Student: The target is a GyrI-like domain-containing protein from Derxia, possibly just one domain of it: METVPEVVRHPGFTAFGLAVRTSPDIEALPARARIGEVWRQFHLRALPFHLRANGENGRIVAVRHDFENGGIGAFTATVGVQLRRAYRLPDGLVEVRVSAGEYLRFSHRGQGALALARLWREATEFFKHPRHPLAFRFERAYTAEFECYGKADRSELYIAVKRKLGVPV

The starting design is a 66-residue minibinder: LLEGIEITDLPRPDDEVRARLADPETVEVTADGRVVARFAAEVLRREGITAEQVAEYMRHAASLYR

Backbone model:
């Protein structure tokens, strides 16, 4: 079942977490993929507990940012917790700032790696082969793209977009 | 950093994950009966975290590991 994304204006946020530099080509190769190991270390080190001890019960997010050459080149993937400030930060963690702006939100029931893979596949197809009016009105901005969990056992994927100029109403 | 949190393994996606107060001082997490983590009960109380929330966290971690 194909999900219709929703246009949302997200206020932005700051997150702290583990980061890795990777690329679509690297991630397409299971033996070389890097994002899964970041998640594994994030959990084995109990980082959500240590990060949330900074006084905010922030959500867990996975952010792709600092893109090179749009969707073709390298990007940074950061798995972390949304916090405004980290007074104590475990070793090796970084800060990421996600800009306020317009996003397309894709969502689906369920959580976990399979649900997230479905969301990324749907988002990729949505922009690559535009059929929906929103795909003609918006293009990927390549500023930030992030995963988070919504209410009631749902996964959400936010793709930063910008409006195409001169598009007829 | 919080003291008294030890995660020694992650559950597999299909494991039955449970958290229980194994003694007055320790919440243990099991994955199909295998102990995979121990949390100091005092730390959980101070942070306002329940044993069920710990089990939910460990289940979530299992679901995201690839």
């Amino acid at each position: 079942m194909e999900t219709v994304p929703e246009v949302v204006r997200h206020p932005g946020f700051t997150a702290f977490g583990l980061a890795v530099r990777t690329s679509p080509d690297i991630e397409a190769l299971p033996a070389r993929a890097r994002i899964g190991e970041v998640w594994r270390q994030f959990h084995l080190r109990a980082l959500p507990f240590h990060l949330r001890a900074n006084g905010e019960n922030g959500r867990i997010v996975a952010v792709r940012h600092d893109f090179e050459n749009g969707g073709i080149g390298a990007f940074t993937a950061t798995v972390g917790v949304q916090l405004r400030r980290a007074y104590r930060l475990p070793d090796g963690l970084v800060e990421v700032r996600v800009s306020a702006g317009e996003y397309l939100r894709f969502s689906h029931r369920g959580q976990g790696a399979l649900a997230l893979a479905r969301l990324w596949r749907e988002a990729t197809e949505f922009f690559k082969h535009p059929r929906h009016p929103l795909a003609f009105r918006f293009e990927r901005a390549y500023t930030a793209e992030f995963e988070c969990y919504g209410k009631a056992d749902r996964s959400e994927l936010y793709i930063a977009v910008k409006r195409k100029l001169g598009v007829p109403v | 950093l919080l003291e008294g949190i030890e995660i020694t393994d992650l559950p597999r996606p299909d494991d039955e994950v449970r958290a229980r107060l194994a003694d007055p001082e320790t919440v243990e997490v099991t994955a199909d009966g295998r102990v995979v983590a121990r949390f100091a009960a005092e730390v959980l109380r101070r942070e306002g975290i329940t044993a069920e929330q710990v089990a939910e966290y460990m289940r979530h971690a299992a679901s995201l590991y690839r």

How does it sit on the target?

Tutor: All the structures and binding effects here, however plausible, are computed rather than measured. The binder's Leu1 and Leu2 lie around the target's His50, while Ile7 and Leu10 meet the target's Leu44. The binder's second helix runs past the target's His43 and Trp39 toward Ala113, and several binder side chains gather around the target's Phe49.

Student: Would the swap Y57I be considered affinity-maturing?

Tutor: Yes, predicted affinity rises greatly. In the binder's second helix, Tyr57 hydrogen-bonds to the target's His43 and rests against it, Pro48 and Phe49. Ile57 keeps only Pro48 and Phe49. The binder's His60 takes over the His43 hydrogen bond and reaches the target's Trp39. Around the target's Phe49, the binder's Val54 moves in as Leu2, Ile5 and Ile49 let go. A smaller nonpolar residue may let the helix settle better. This becomes the working design.

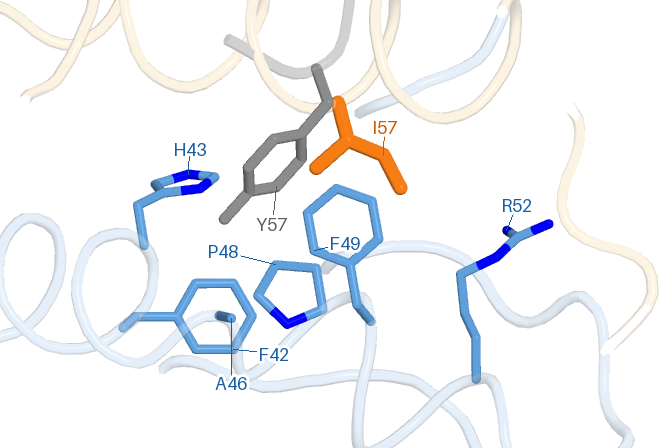
Y57I near the target's His43, Pro48 and Phe49, with the old side chain gray, the new one orange and target residues blue. These views use one predicted model apiece and draw its polar contacts as dashes; the text goes by what most predictions agree on, which may be fewer bonds.

Student: Would I57Q help or hurt the interaction?

Tutor: It is predicted to hurt badly. Ile57 covers the target's Pro48 and Phe49, whereas glutamine yields no reliable placement of the binder. A polar amide probably suits those nonpolar rings poorly. Isoleucine stays.

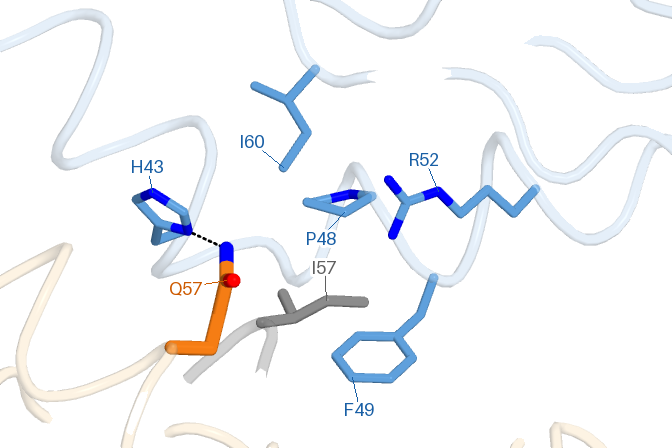
I57Q beside the target's His43, Pro48 and Phe49.

Student: Would you expect L2P to help the binder engage?

Tutor: No, it should hinder engagement severely. Leu2, in the opening loop, touches the target's His50 and Ala53 and hydrogen-bonds to His50 through its backbone. Pro2 holds no lasting contact, and the binder's Leu1 loses His50 too. Proline lacks a backbone NH and restricts the chain, and either could unseat this loop.

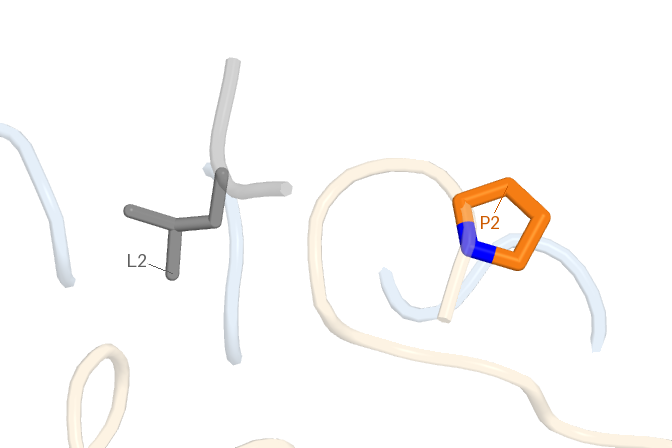
L2P, with the old binder laid onto the new pose and no target residue close enough to draw.

Student: Does L10D sacrifice binding strength?

Tutor: Yes, much of the predicted strength goes. From its loop, Leu10 nestles against the target's Arg40, His43 and Leu44. With aspartate, no convincing complex emerges. A nearby arginine might seem to invite an acid, but nonpolar coverage apparently matters more.

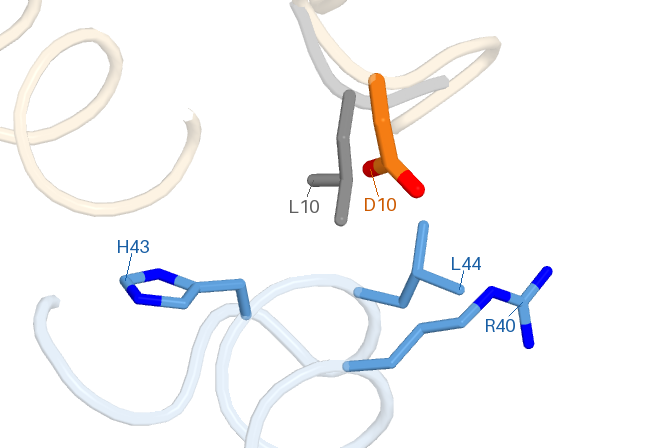
L10D by the target's Arg40, His43 and Leu44, with the variant laid onto the earlier pose.

Student: Is the interaction likely to be reinforced by I5M?

Tutor: No, it is predicted to be heavily undermined. Ile5, in the first strand, only grazes the target's Ala46, Phe49 and His50. Met5 leans on Phe49, and the binder's Glu47 gains a salt bridge to the target's Arg88, though Leu1 leaves the target's Pro90. These contacts hardly explain so large a drop. Perhaps isoleucine's branching near the backbone, which favors strands, supports the fold.

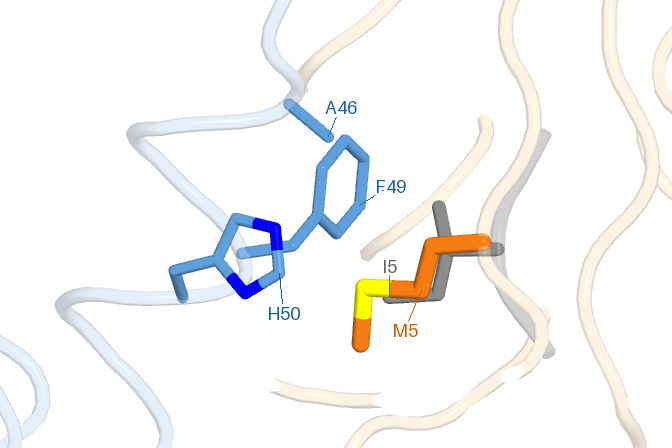
I5M near the target's Ala46, Phe49 and His50.

Student: Does I7L reduce affinity for the target?

Tutor: Yes, predicted affinity falls sharply. Ile7, in the same strand, meets the target's Leu44 and Ala46, while Leu7 keeps only Leu44. The binder's Glu47 pairs with the target's Arg88 and its Met58 reaches the target's Phe49, without making up the difference. Since these side chains are isomers, shape seems to matter.

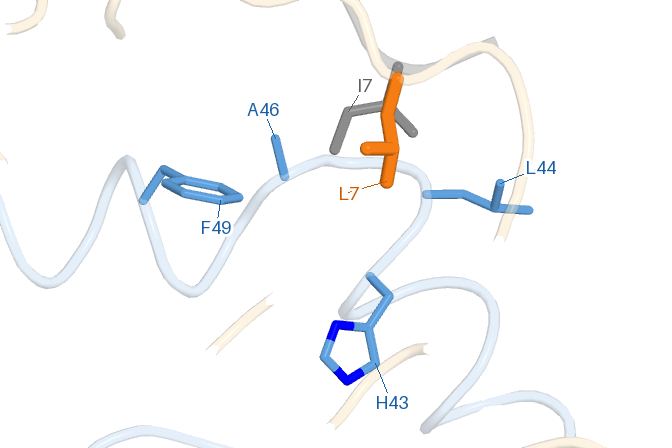
I7L beside the target's Leu44 and Ala46.

Student: Would I7F count as affinity maturation?

Tutor: No, it erodes modelled affinity severely. Ile7's fit against the target's Leu44 and Ala46 gives way to an uncertain binding position. As with leucine, being hydrophobic seems insufficient, and the ring may also be too bulky.

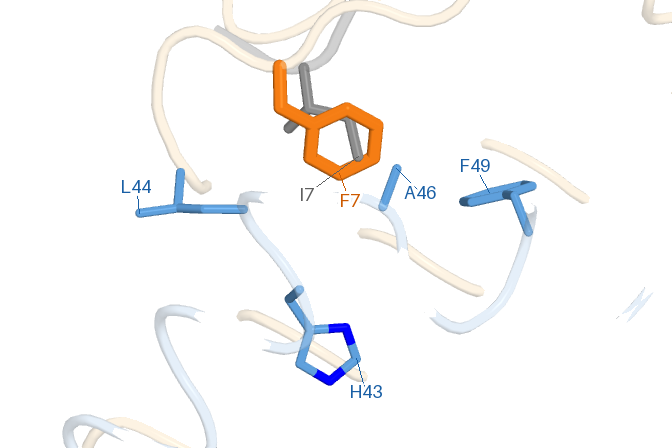
I7F near the target's Leu44, Ala46 and Phe49.

Student: Would A61M help or hurt?

Tutor: It hurts predicted binding. Ala61, in the second helix, sits against the target's His43. Methionine keeps that and adds Phe42 and Pro48, but the binder's Leu1 loses the target's His50. The extra bulk may nudge the binder out of its best position.

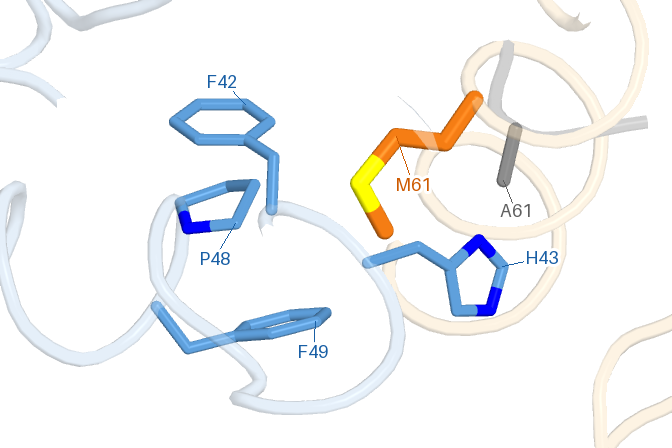
A61M among the target's Phe42, His43 and Pro48.

Student: Would you expect L10V to help engagement?

Tutor: No, it should hinder it. Valine retains the target's Leu44 but gives up Leu10's contacts with Arg40 and His43. It is still nonpolar, but probably too short to span the patch.

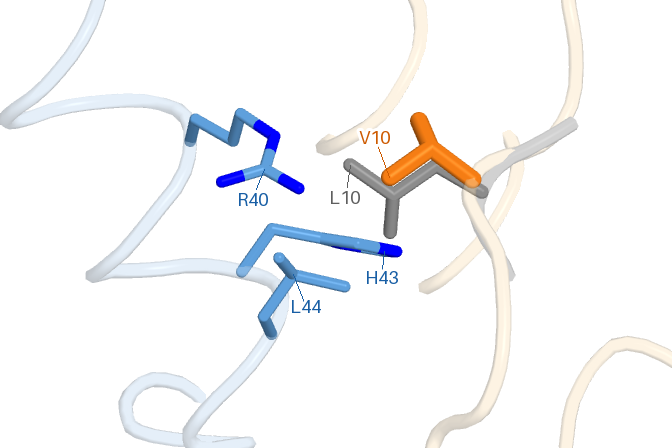
L10V facing the target's Arg40, His43 and Leu44.

Student: Does L10S sacrifice strength?

Tutor: Yes, the predicted loss is large. Of the target's Arg40, His43 and Leu44, serine merely brushes His43. The binder's His60 also loses the target's Trp39 and its hydrogen bond to His43. New contacts from the binder's Met58 and Leu64 do not compensate. Serine lacks both length and nonpolar character, which may be why it fares worse than valine.

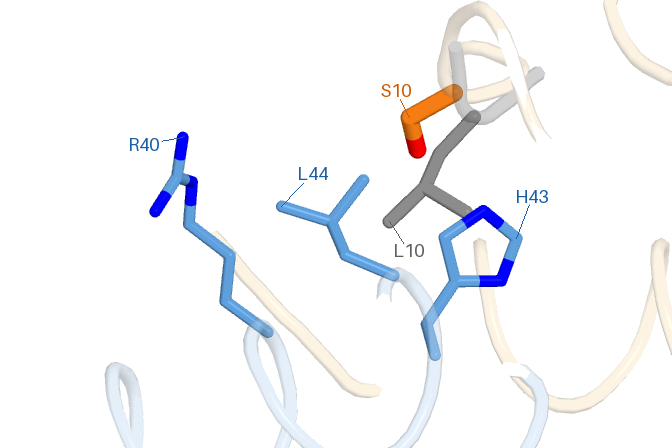
L10S alongside the target's Arg40, His43 and Leu44.

Student: Is L1K likely to reinforce the interaction?

Tutor: No, it likely undermines it a great deal. Leu1, at the tip of the chain, lies on the target's His50 and Pro90. Lysine scarcely reaches His50, and the binder shifts position. A flexible, charged side chain is probably a poor cover for those rings.

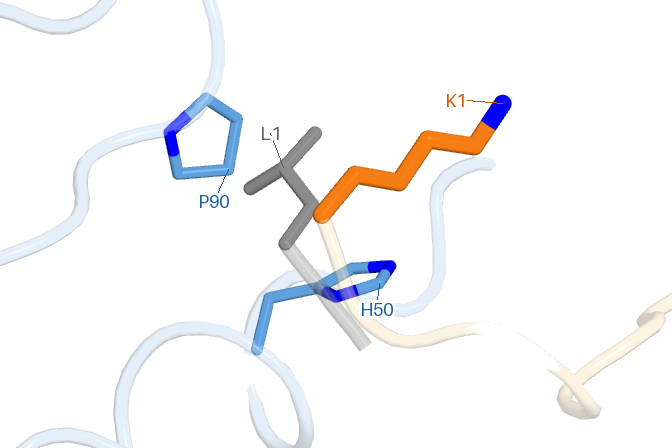
L1K near the target's His50 and Pro90.

Student: Does V54D reduce affinity?

Tutor: Yes, drastically in the prediction. Val54, in the second helix, rests on the target's Phe49, and with aspartate the binder finds no dependable pose. Burying a charge against that ring is likely costly.

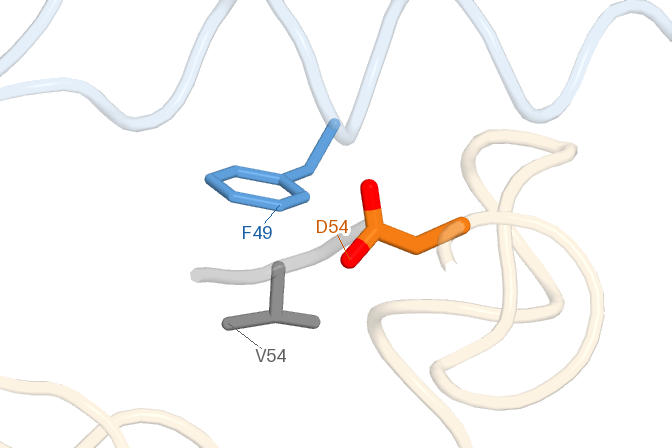
V54D by the target's Phe49, with the variant laid onto the earlier pose.

Student: Would L1M mature affinity?

Tutor: No, it erodes predicted affinity, though less than lysine does. Met1 touches the target's His50 and Pro90 just as Leu1 does, so the contacts leave the loss unexplained. Leucine's more compact shape may fit more snugly.

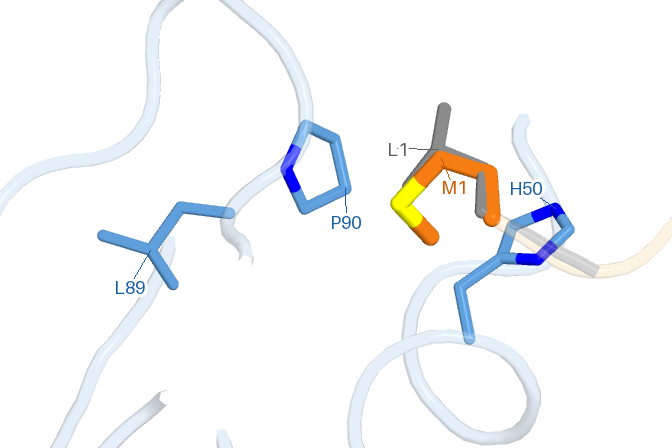
L1M beside the target's His50, Leu89 and Pro90.

Student: Would M58I help or hurt?

Tutor: It is expected to hurt greatly. Met58, in the second helix, only skims the target's Phe49. Isoleucine presses against it, and the binder's Tyr65 gains the target's Trp39, but His60 loses its hydrogen bond to the target's His43. Branching next to the backbone may strain the helix at this spot, though the cause is uncertain.

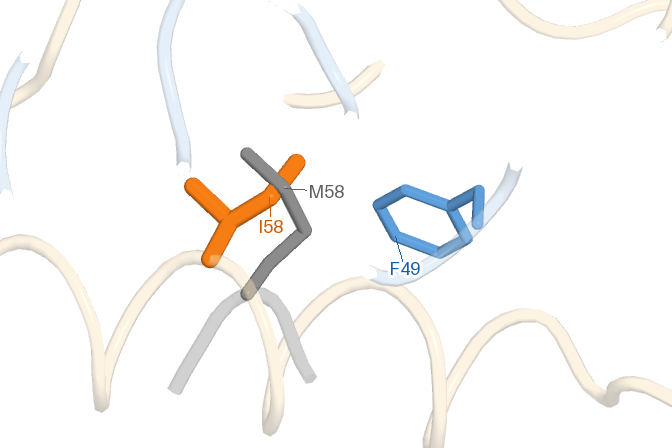
M58I next to the target's Phe49.

Student: Would you expect S63D to help the binder engage?

Tutor: No, predicted engagement is about the same. Near the end of the second helix, both residues hydrogen-bond to the target's Ala113, backbone to backbone, which may explain the tolerance. Asp63 adds the target's Gly112, and the binder's Leu64 gains the target's Tyr149. The hydrogen bond from the binder's His60 to His43 disappears, so that bond alone seems dispensable. The working design keeps serine.

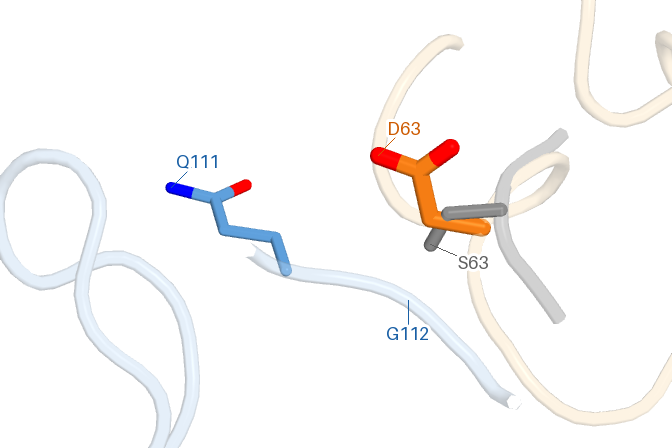
S63D near the target's Gln111 and Gly112.

Student: Does I57V sacrifice binding strength?

Tutor: No, predicted strength improves. Valine touches the target's Pro48 and Phe49 just as isoleucine does, so the contacts reveal no cause. Taken with tyrosine and glutamine, the result suggests that this site prefers something small and nonpolar. The working design now carries Val57.

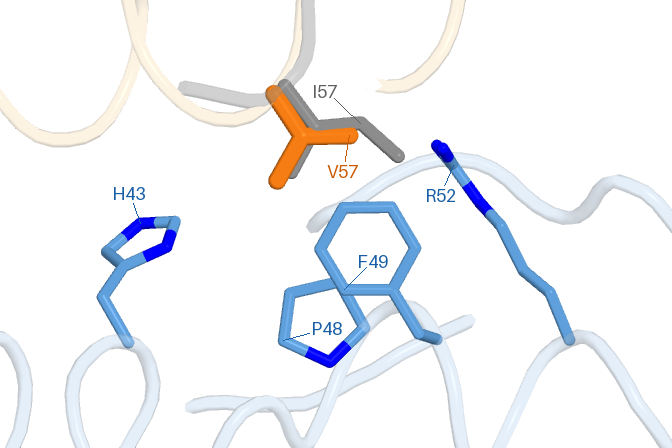
I57V beside the target's Pro48 and Phe49.

Student: With Val57 in place, is L10D likely to reinforce the interaction?

Tutor: No, it is again predicted to undermine it badly. Leu10's hold on the target's Arg40, His43 and Leu44 is replaced by no trustworthy pose. The need for a nonpolar residue here appears to persist.

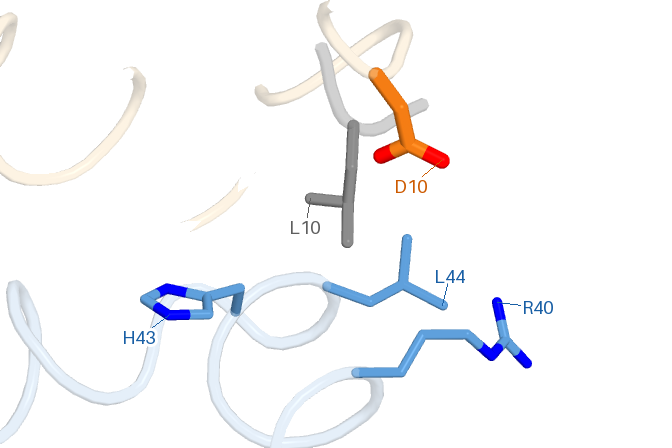
L10D in the Val57 design, near the target's Arg40, His43 and Leu44.

Student: Does A61D reduce affinity?

Tutor: Yes, modelled affinity drops steeply. Ala61 touches the target's His43, whereas Asp61 forms a salt bridge with the target's Arg52 as the binder shifts. The binder's Leu2 stops resting on the target's His50, and His60 loses Trp39 and the His43 hydrogen bond. The ion pair seems to cost the original fit. Like methionine, aspartate may be more than this spot can hold.

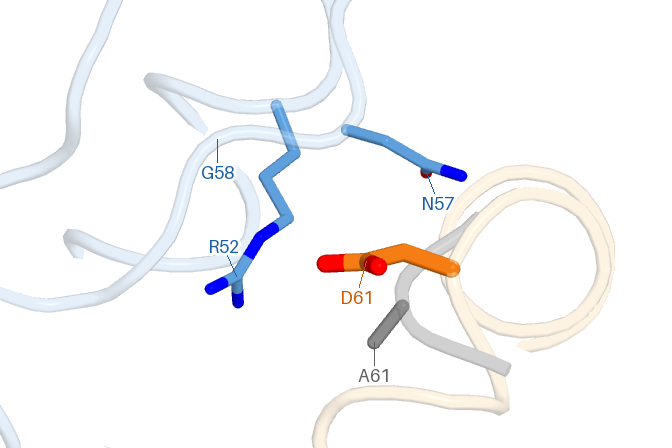
A61D near the target's Arg52, Asn57 and Gly58, with the old binder laid onto the new pose.

Student: Would F39W be an affinity-maturing change?

Tutor: No, it erodes predicted affinity severely. The binder's Phe39, in its fourth strand, lies against the target's Phe49. With tryptophan, no credible docking emerges, possibly because the larger ring crowds the interface or the binder's core.

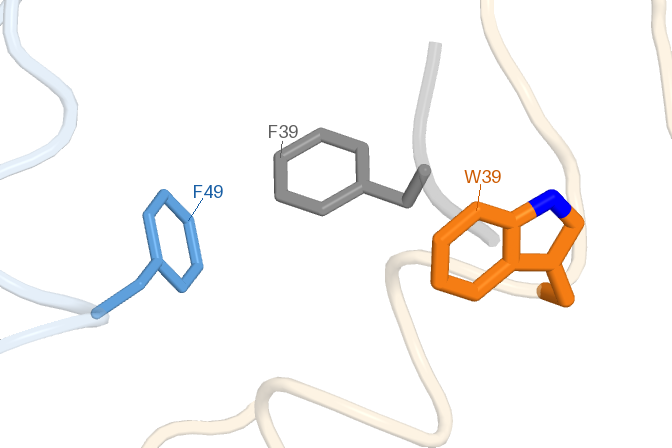
F39W by the target's Phe49, with the variant laid onto the earlier pose.

Student: Which design is best overall?

Tutor: The one whose only change from the start is Y57V. Its interface is confidently modelled, and it is predicted to bind far better than the starting design: LLEGIEITDLPRPDDEVRARLADPETVEVTADGRVVARFAAEVLRREGITAEQVAEVMRHAASLYR

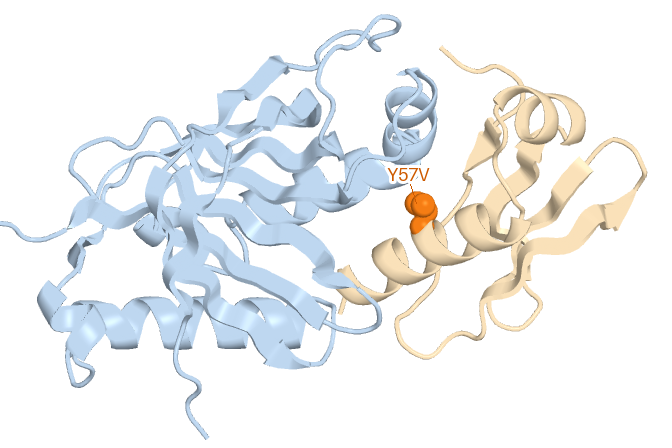
The final complex, with the target pale blue, the binder pale orange and the changed side chain, Val57, as orange spheres.

Student: So what does this target want from a binder?

Tutor: The predictions favor closely fitted nonpolar side chains. Around the target's Pro48 and Phe49, they favor a small valine at binder position 57, supported by Val54 and Phe39. They favor Ile7 against the target's Leu44 and Ala46, Leu10 across Arg40, His43 and Leu44, and Leu1 and Leu2 around Pro90 and His50. The binder's Ala61 is best left small, and Ile5 and Met58 are worth keeping despite their light contact.

Farther along, the binder's His60 and Leu64 meet the target's Trp39, though neither is swapped in any trial. Position 63 bonds through its backbone and accepts serine or aspartate.

The predictions argue against polar or charged residues at binder positions 1, 10, 54 and 57, proline at 2, and extra bulk at 7, 39, 57 and 61. They also warn against trading the existing fit for an added contact or salt bridge.